# Fitting a minibinder to the helix and strand face of a HicB antitoxin

The chemical problem at this site was one of mixed character. A target helix presented nonpolar side chains between positive and negative charges, and beside it ran a strand with polar groups of its own. A binder had to cover the greasy parts without leaving the polar ones poorly accommodated.

The target was a type II toxin-antitoxin system HicB family antitoxin from Phycisphaerae, possibly a single domain of it: MRQRYHTIIRPEANGWFVGWVEEVPGTITSGKSLSECRDKLRRSLSLMIETYRDEARAGLTAGCIQESVEIDVDDANTHVVEPAHA

The starting design was a 92-residue helical minibinder: MDDEELEEVEEAVEEQLKEFKRAFNRLEKKRDKLSPKNREKLDLIDELAEDQVPIYLYEWEQGIIDADEFKEELREFMRPLVRKLKRILKGL

Computed backbone of the complex, before any changes:
């Protein structure tokens, strides 16, 4: 399945890094290095996608129809929650 | 910031972390019964919360977000973590 996530990592004045995922609200991490922040962000994203999938599937019953849909989206149409960052 | 706003933020932290702490502590007491993958998830969830809550507090202290924004950001961040903890608990 083709699905792309867009991440943003911002260096902070104190030497830390803060990262978030444009498409997945609440997926935000920090780290003392770029690599630490990046790695933690990928792990957090995986956890969040699993969690949202679990939530979506909580209503499954035998009568539900399950289908797969592929779409192409413009970057301007992505669902992004801006984090409150300094 | 005034004293009323500080109280509001402190109450939100206490209230919104209450359910997280309850679920986390119950799982930690049963850590030996968790699968290795679920232990990893428990540890990651703990790390994510420990890292992020201070960031929201800092942003509020600096005036980057107001108290209402703080409460909303904290709620949206914590909600999926609490739900994952509760789902792991149900699987025991």
């Amino acid at each position: 399945m083709r699905q792309r996530y867009h991440t943003i990592i911002r260096p902070e004045a104190n030497g830390w890094f803060v990262g978030w995922v444009e498409e997945v609200p609440g997926t935000i991490t920090s780290g003392k290095s770029l690599s630490e922040c990046r790695d933690k962000l990928r792990r957090s994203l995986s956890l969040m996608i699993e969690t949202y999938r679990d939530e979506a599937r909580a209503g499954l019953t035998a009568g539900c129809i399950q289908e797969s849909v592929e779409i192409d989206v413009d970057d301007a149409n992505t669902h992004v929650v801006e984090p409150a960052h300094a | 910031m005034d004293d009323e706003e500080l109280e509001e933020v402190e109450e939100a932290v206490e209230e919104q972390l209450k359910e997280f702490k309850r679920a986390f502590n119950r799982l930690e007491k049963k850590r030996d019964k968790l699968s290795p993958k679920n232990r990893e998830k428990l540890d990651l969830i703990d790390e994510l919360a420990e890292d992020q809550v201070p960031i929201y507090l800092y942003e509020w202290e600096q005036g980057i977000i107001d108290a209402d924004e703080f409460k909303e950001e904290l709620r949206e961040f914590m909600r999926p973590l609490v739900r994952k903890l509760k789902r792991i608990l149900k699987g025991l």

All structures and all shifts in binding came from computation, and none was checked by experiment. Each step made one or more replacements in the best binder so far, which I call the reference.

## Helix 2 and the loop beyond it

We began with p.Leu48Phe, for which predicted binding deteriorated relative to the reference. The binder's Leu48, in helix 2, had rested against target Lys40 and Ser44. With phenylalanine there was no reliable model of the complex, perhaps because a rigid ring fitted this space poorly.

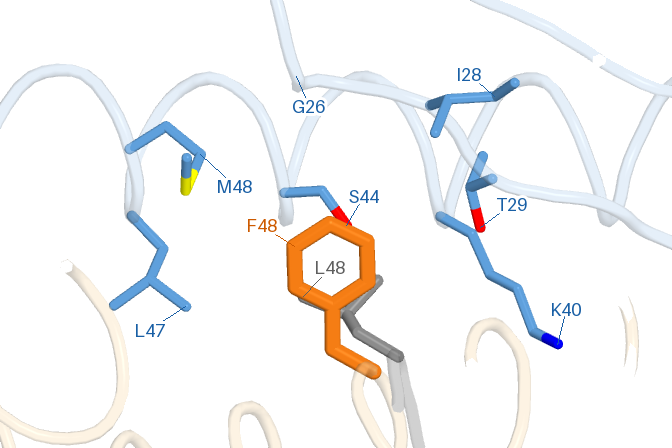
The site of p.Leu48Phe with target Lys40, Ser44, Leu47 and Met48; close-ups show the old side chain in gray, the new one in orange and target residues in blue. The close-ups each come from a single predicted structure, whose polar contacts are dashed; a bond that most other predictions lack is treated as absent in the text.

When p.Glu47Lys was applied, contact with the target was expected to weaken. The binder's Glu47 had formed a salt bridge with target Lys40, and the variant found no dependable placement. A positive charge near target Lys40 and Arg43 plausibly brought repulsion.

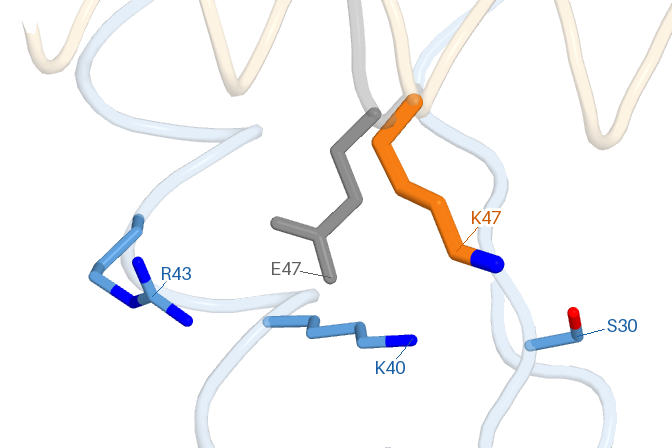
The replacement p.Glu47Lys with target Ser30, Lys40 and Arg43.

For p.Ile64Leu, the prediction was a neutral change. The binder's Ile64, in a loop, only grazed target Ala84, and leucine made no lasting contact, so little seemed to be at stake. The reference stayed.

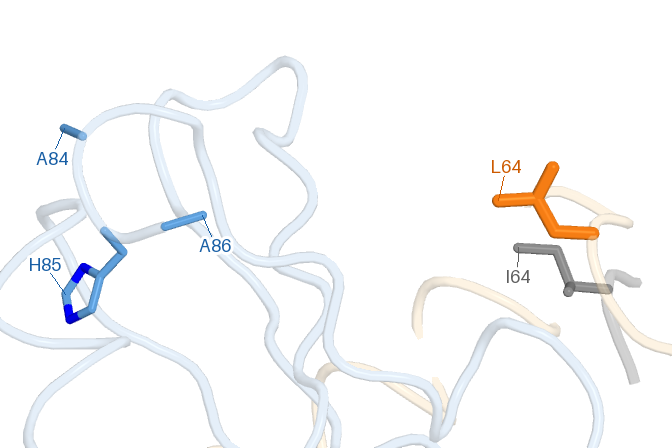
The replacement p.Ile64Leu with target Ala84, His85 and Ala86.

The complex bearing p.Glu47Asp was likely no different in strength from the reference, which we retained. The shorter acid lost the bridge to target Lys40, and binder Lys84 left target Leu47 and Thr51. In possible compensation, binder Glu40 paired with target Arg43 and binder Asp51 hydrogen-bonded to target Ser30. The original bridge thus looked dispensable.

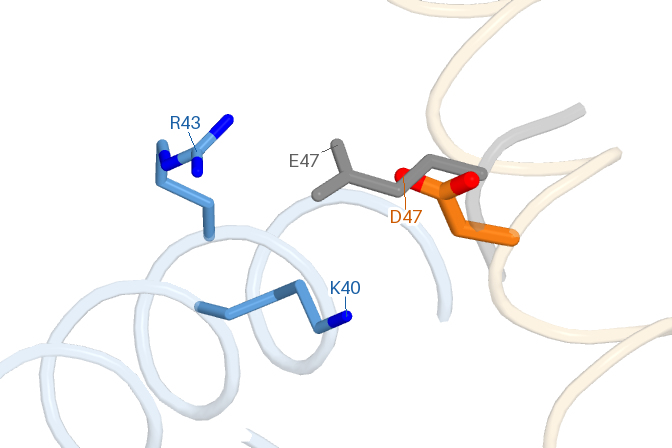
The replacement p.Glu47Asp with target Lys40 and Arg43.

## Around the target's Leu47 and out to the rim

With p.Leu44His, predicted binding fell sharply below the reference. The binder's Leu44 had lain against target Arg43 and Leu47, and histidine gave no trustworthy complex. A polar ring was probably a poor substitute for aliphatic packing in the middle of the interface.

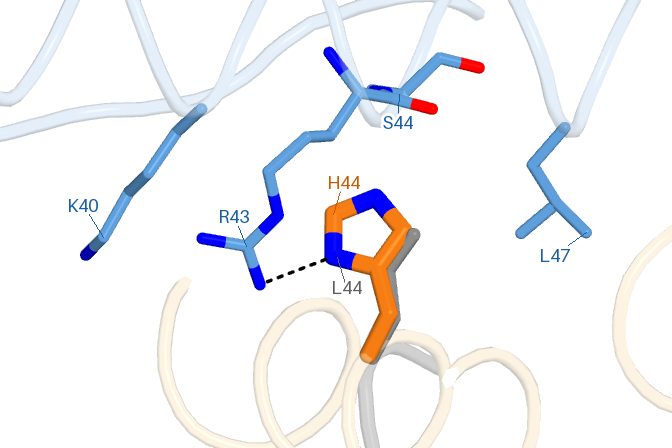
The replacement p.Leu44His with target Lys40, Arg43, Ser44 and Leu47.

Applying p.Leu48Trp was expected to loosen contact. Where binder Leu48 had met target Lys40 and Ser44, the bulky indole left the binding mode unresolved. As with phenylalanine, crowding was a reasonable guess.

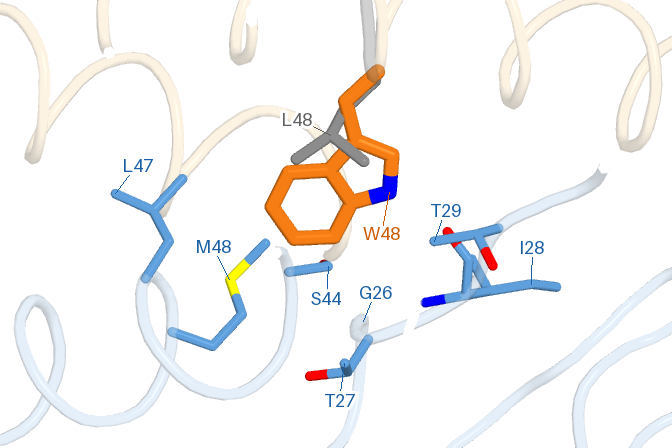
The p.Leu48Trp variant laid onto the earlier design's pose, with target Ile28, Ser44, Leu47 and Met48.

The computed verdict on p.Ile64Trp was neutral, so the reference remained. Even tryptophan made no steady contact from this loop, losing isoleucine's slight touch on target Ala84. Elsewhere, binder Glu47 gained a bridge to target Arg43 while binder Pro80 left target Tyr52.

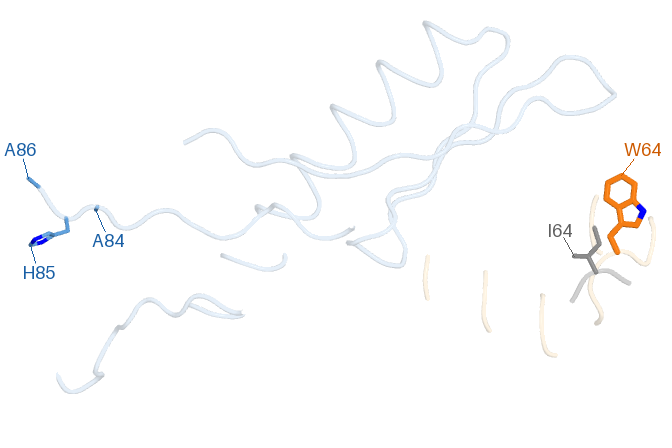
The replacement p.Ile64Trp with target Ala84, His85 and Ala86.

The complex bearing p.Ile45Tyr was likely much looser than the reference. The binder's Ile45 had helped cover target Leu47, and tyrosine yielded no credible arrangement. That contact apparently suited a compact hydrocarbon better than a long phenol.

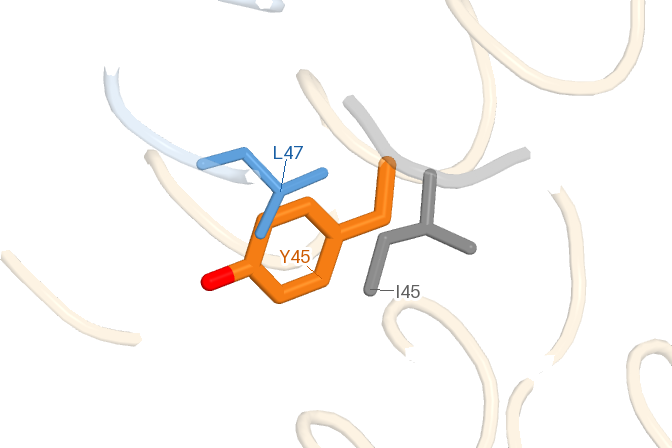
The replacement p.Ile45Tyr with target Leu47.

The next step combined p.Glu47Pro, p.Leu48Tyr, p.Glu73Val and p.Lys84Gln, and predicted binding deteriorated greatly, with no reliable complex. Proline could have disrupted helix 2, and tyrosine put another ring at binder position 48. Glutamine removed the charge that had paired binder Lys84 with target Glu50 and Asp54, whereas binder Glu73 had no regular partner. No single replacement could be blamed.

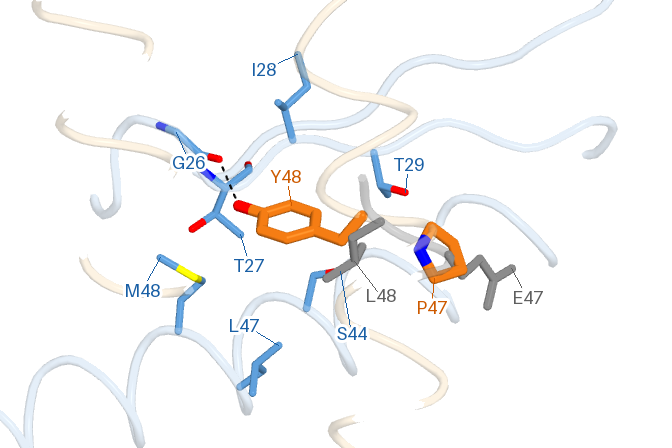
The replacements p.Leu48Tyr and p.Glu47Pro with target Ile28, Ser44, Leu47 and Met48.

## The two ends of the helix 2 contact face

When p.Glu40Asp was applied, contact was expected to strengthen, and this design became the reference. Neither acid at this binder position touched the target consistently, so the contacts did not explain the gain.

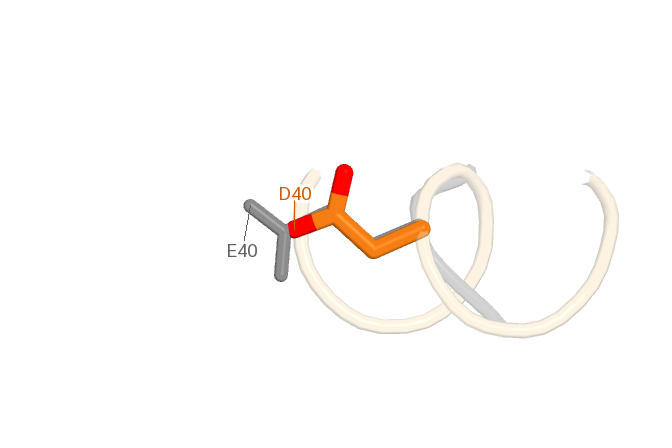
The replacement p.Glu40Asp, with no target residue close enough to be drawn.

For p.Ile55Gln, the prediction was an improvement, and we carried it forward. The binder's Ile55 had merely brushed target Ser30, whereas glutamine hydrogen-bonded to target Asn14 and lay against Trp16. Binder Asp51 also reached target Trp16, and binder Gln52 gained hydrogen bonds to target Ser30, including its backbone. An amide seemed better suited to this partly polar edge.

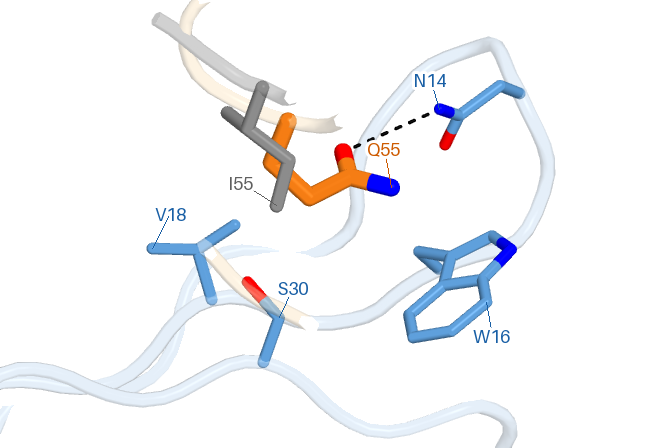
The replacement p.Ile55Gln with target Asn14, Trp16, Val18 and Ser30.

## The strand-facing side and helix 3

The complex bearing p.Glu5Asp, p.Glu47Asn, p.Phe77Tyr and p.Pro80Leu together was likely tighter, and all four entered the reference. In helix 3, binder Phe77 had touched target Ile28, while Tyr77 met target Gly26 and hydrogen-bonded to its backbone. Binder Pro80 had contacted target Met48 and Tyr52; leucine, generally a better helix former, spanned target Thr51, Tyr52 and Glu55.

Binder Asn47 gave up the bridge to target Lys40 but also removed a negative charge near target Glu36, and binder position 5 stayed out of contact. The whole binder shifted: its Leu48 moved from target Lys40 and Ser44 to Met48, its Asp51 from target Trp16 to Ile28, and its Asp40 paired with target Arg43. The credit belonged to the set.

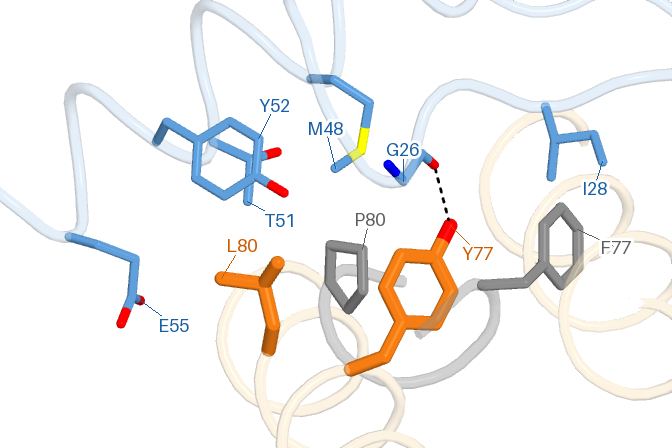
The replacements p.Pro80Leu and p.Phe77Tyr with target Gly26, Ile28, Met48, Thr51, Tyr52 and Glu55.

With p.Asp40Asn, p.Leu44Phe, p.Leu48Ile and p.Asp51Tyr, predicted binding dropped far below the reference, and no convincing complex emerged. The set removed the charge facing target Arg43, put a ring beside that same residue, and changed the branching against target Met48. It also placed a large phenol where binder Asp51 had hydrogen-bonded to target Ser30. Any of these could have contributed.

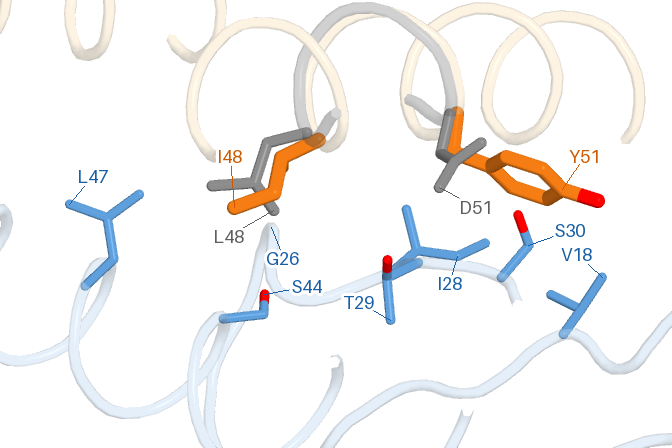
The replacements p.Asp51Tyr and p.Leu48Ile with target Ile28, Thr29, Ser30, Ser44 and Leu47.

Applying p.Leu48Met was expected to weaken contact, and leucine stayed. Methionine kept leucine's partner, target Met48, and added target Ser44 and Leu47. However, binder Asp40, Lys41 and Arg87 lost their bridges to target Arg43, Glu50 and Glu55, respectively. New contacts, including a bridge from binder Arg79 to target Glu55, apparently did not make up the difference.

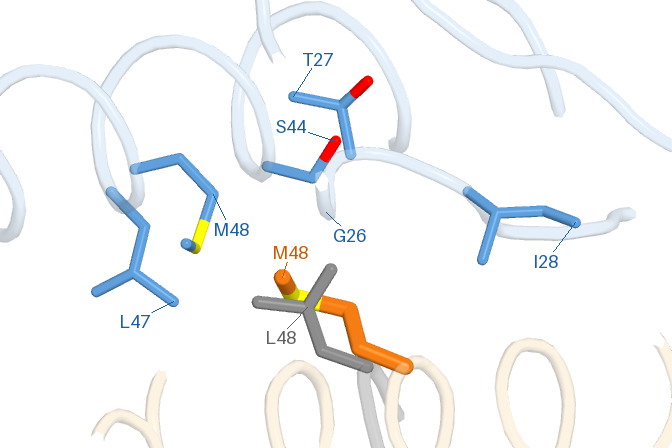
The replacement p.Leu48Met with target Ser44, Leu47 and Met48.

The computed verdict on p.Asp51Thr was an improvement, making it the reference. Like aspartate, the binder's threonine lay against target Ile28 and Thr29 and hydrogen-bonded to Ser30, though no longer to its backbone. Binder Asn47 now bonded to both side chain and backbone of that serine, and binder Leu48 reached target Thr27, while binder Arg87 lost its bridge to target Asp54. A small, neutral hydroxyl side chain was probably easier to bury against the strand than a carboxylate.

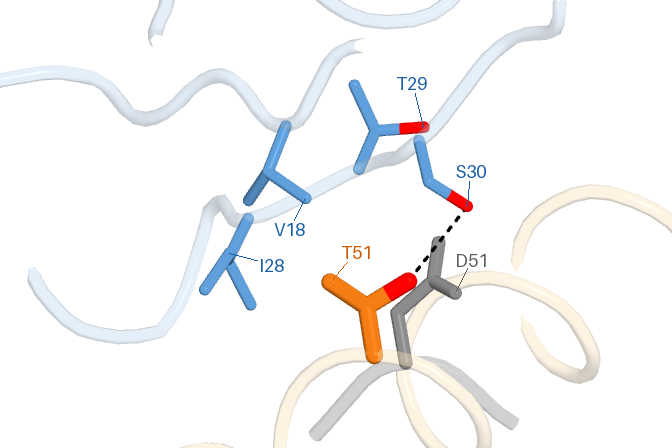
The replacement p.Asp51Thr with target Val18, Ile28, Thr29 and Ser30.

When p.Leu48Met returned in this new background, the complex was likely no different in strength, and the reference stood. Methionine traded leucine's contacts with target Thr27 and Ile28 for Ser44 and Leu47, keeping target Met48. The same three bridges disappeared, but binder Thr51 now reached target Val18, which may have softened the cost. The effect of methionine appeared to depend on its neighbors.

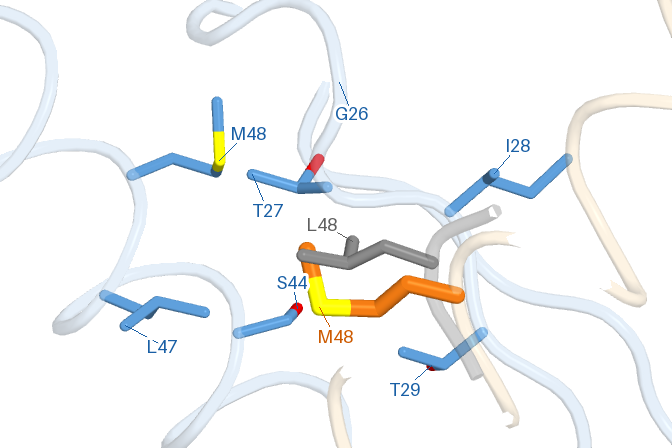
The replacement p.Leu48Met with target Thr27, Ile28, Ser44, Leu47 and Met48.

With p.Ala67Val, predicted binding held steady, and we kept alanine. Neither side chain at this helix 3 position engaged the target consistently, so the extra carbons had no evident partner.

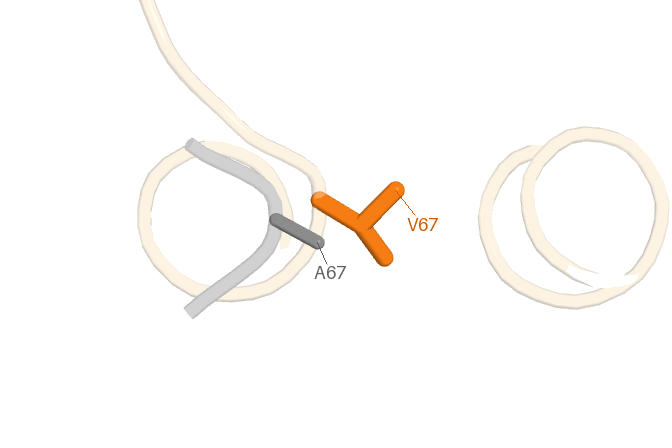
The replacement p.Ala67Val, with no target residue close enough to be drawn.

## What the target asked of a binder

The best design overall carried p.Glu5Asp, p.Glu40Asp, p.Glu47Asn, p.Asp51Thr, p.Ile55Gln, p.Phe77Tyr and p.Pro80Leu. It was predicted to bind far better than the start, through a confidently modelled interface.

Its sequence was: MDDEDLEEVEEAVEEQLKEFKRAFNRLEKKRDKLSPKNRDKLDLIDNLAETQVPQYLYEWEQGIIDADEFKEELREYMRLLVRKLKRILKGL

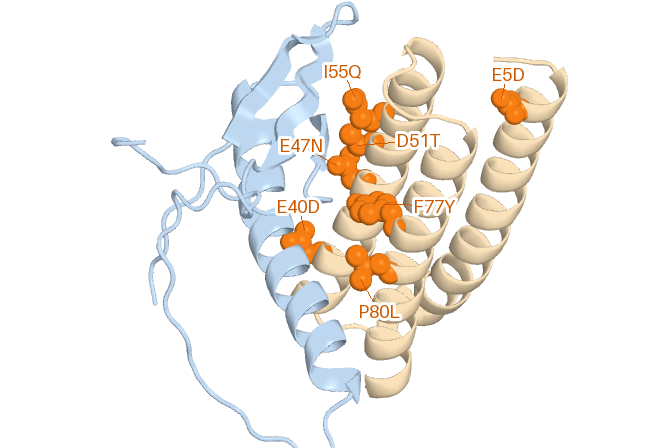
The whole final complex, with the target in pale blue, the binder in pale orange and side chains that differ from the start as orange spheres.

The predictions favored an aliphatic center, with binder Leu44 and Ile45 covering target Leu47, and binder Leu48 against target Thr27, Ile28 and Met48. Along the strand they favored neutral polar side chains: binder Asn47 and Thr51 hydrogen-bonded to target Ser30, while binder Gln52 and Gln55 ended up against target Ile28. Binder Tyr77 and Leu80, tested only within a group, added a hydrogen bond to the backbone of target Gly26 and packing around target Tyr52.

Complementary charges framed this center. Binder Asp40 faced target Arg43, and binder Lys41, Arg83, Lys84 and Arg87 met the acidic stretch of target Glu50, Asp54 and Glu55. The replacements tried at binder positions 64 and 67 made little computed difference. What the predictions argued against was a positive charge at binder position 47 and, most consistently, aromatic rings at binder positions 44, 45 and 48.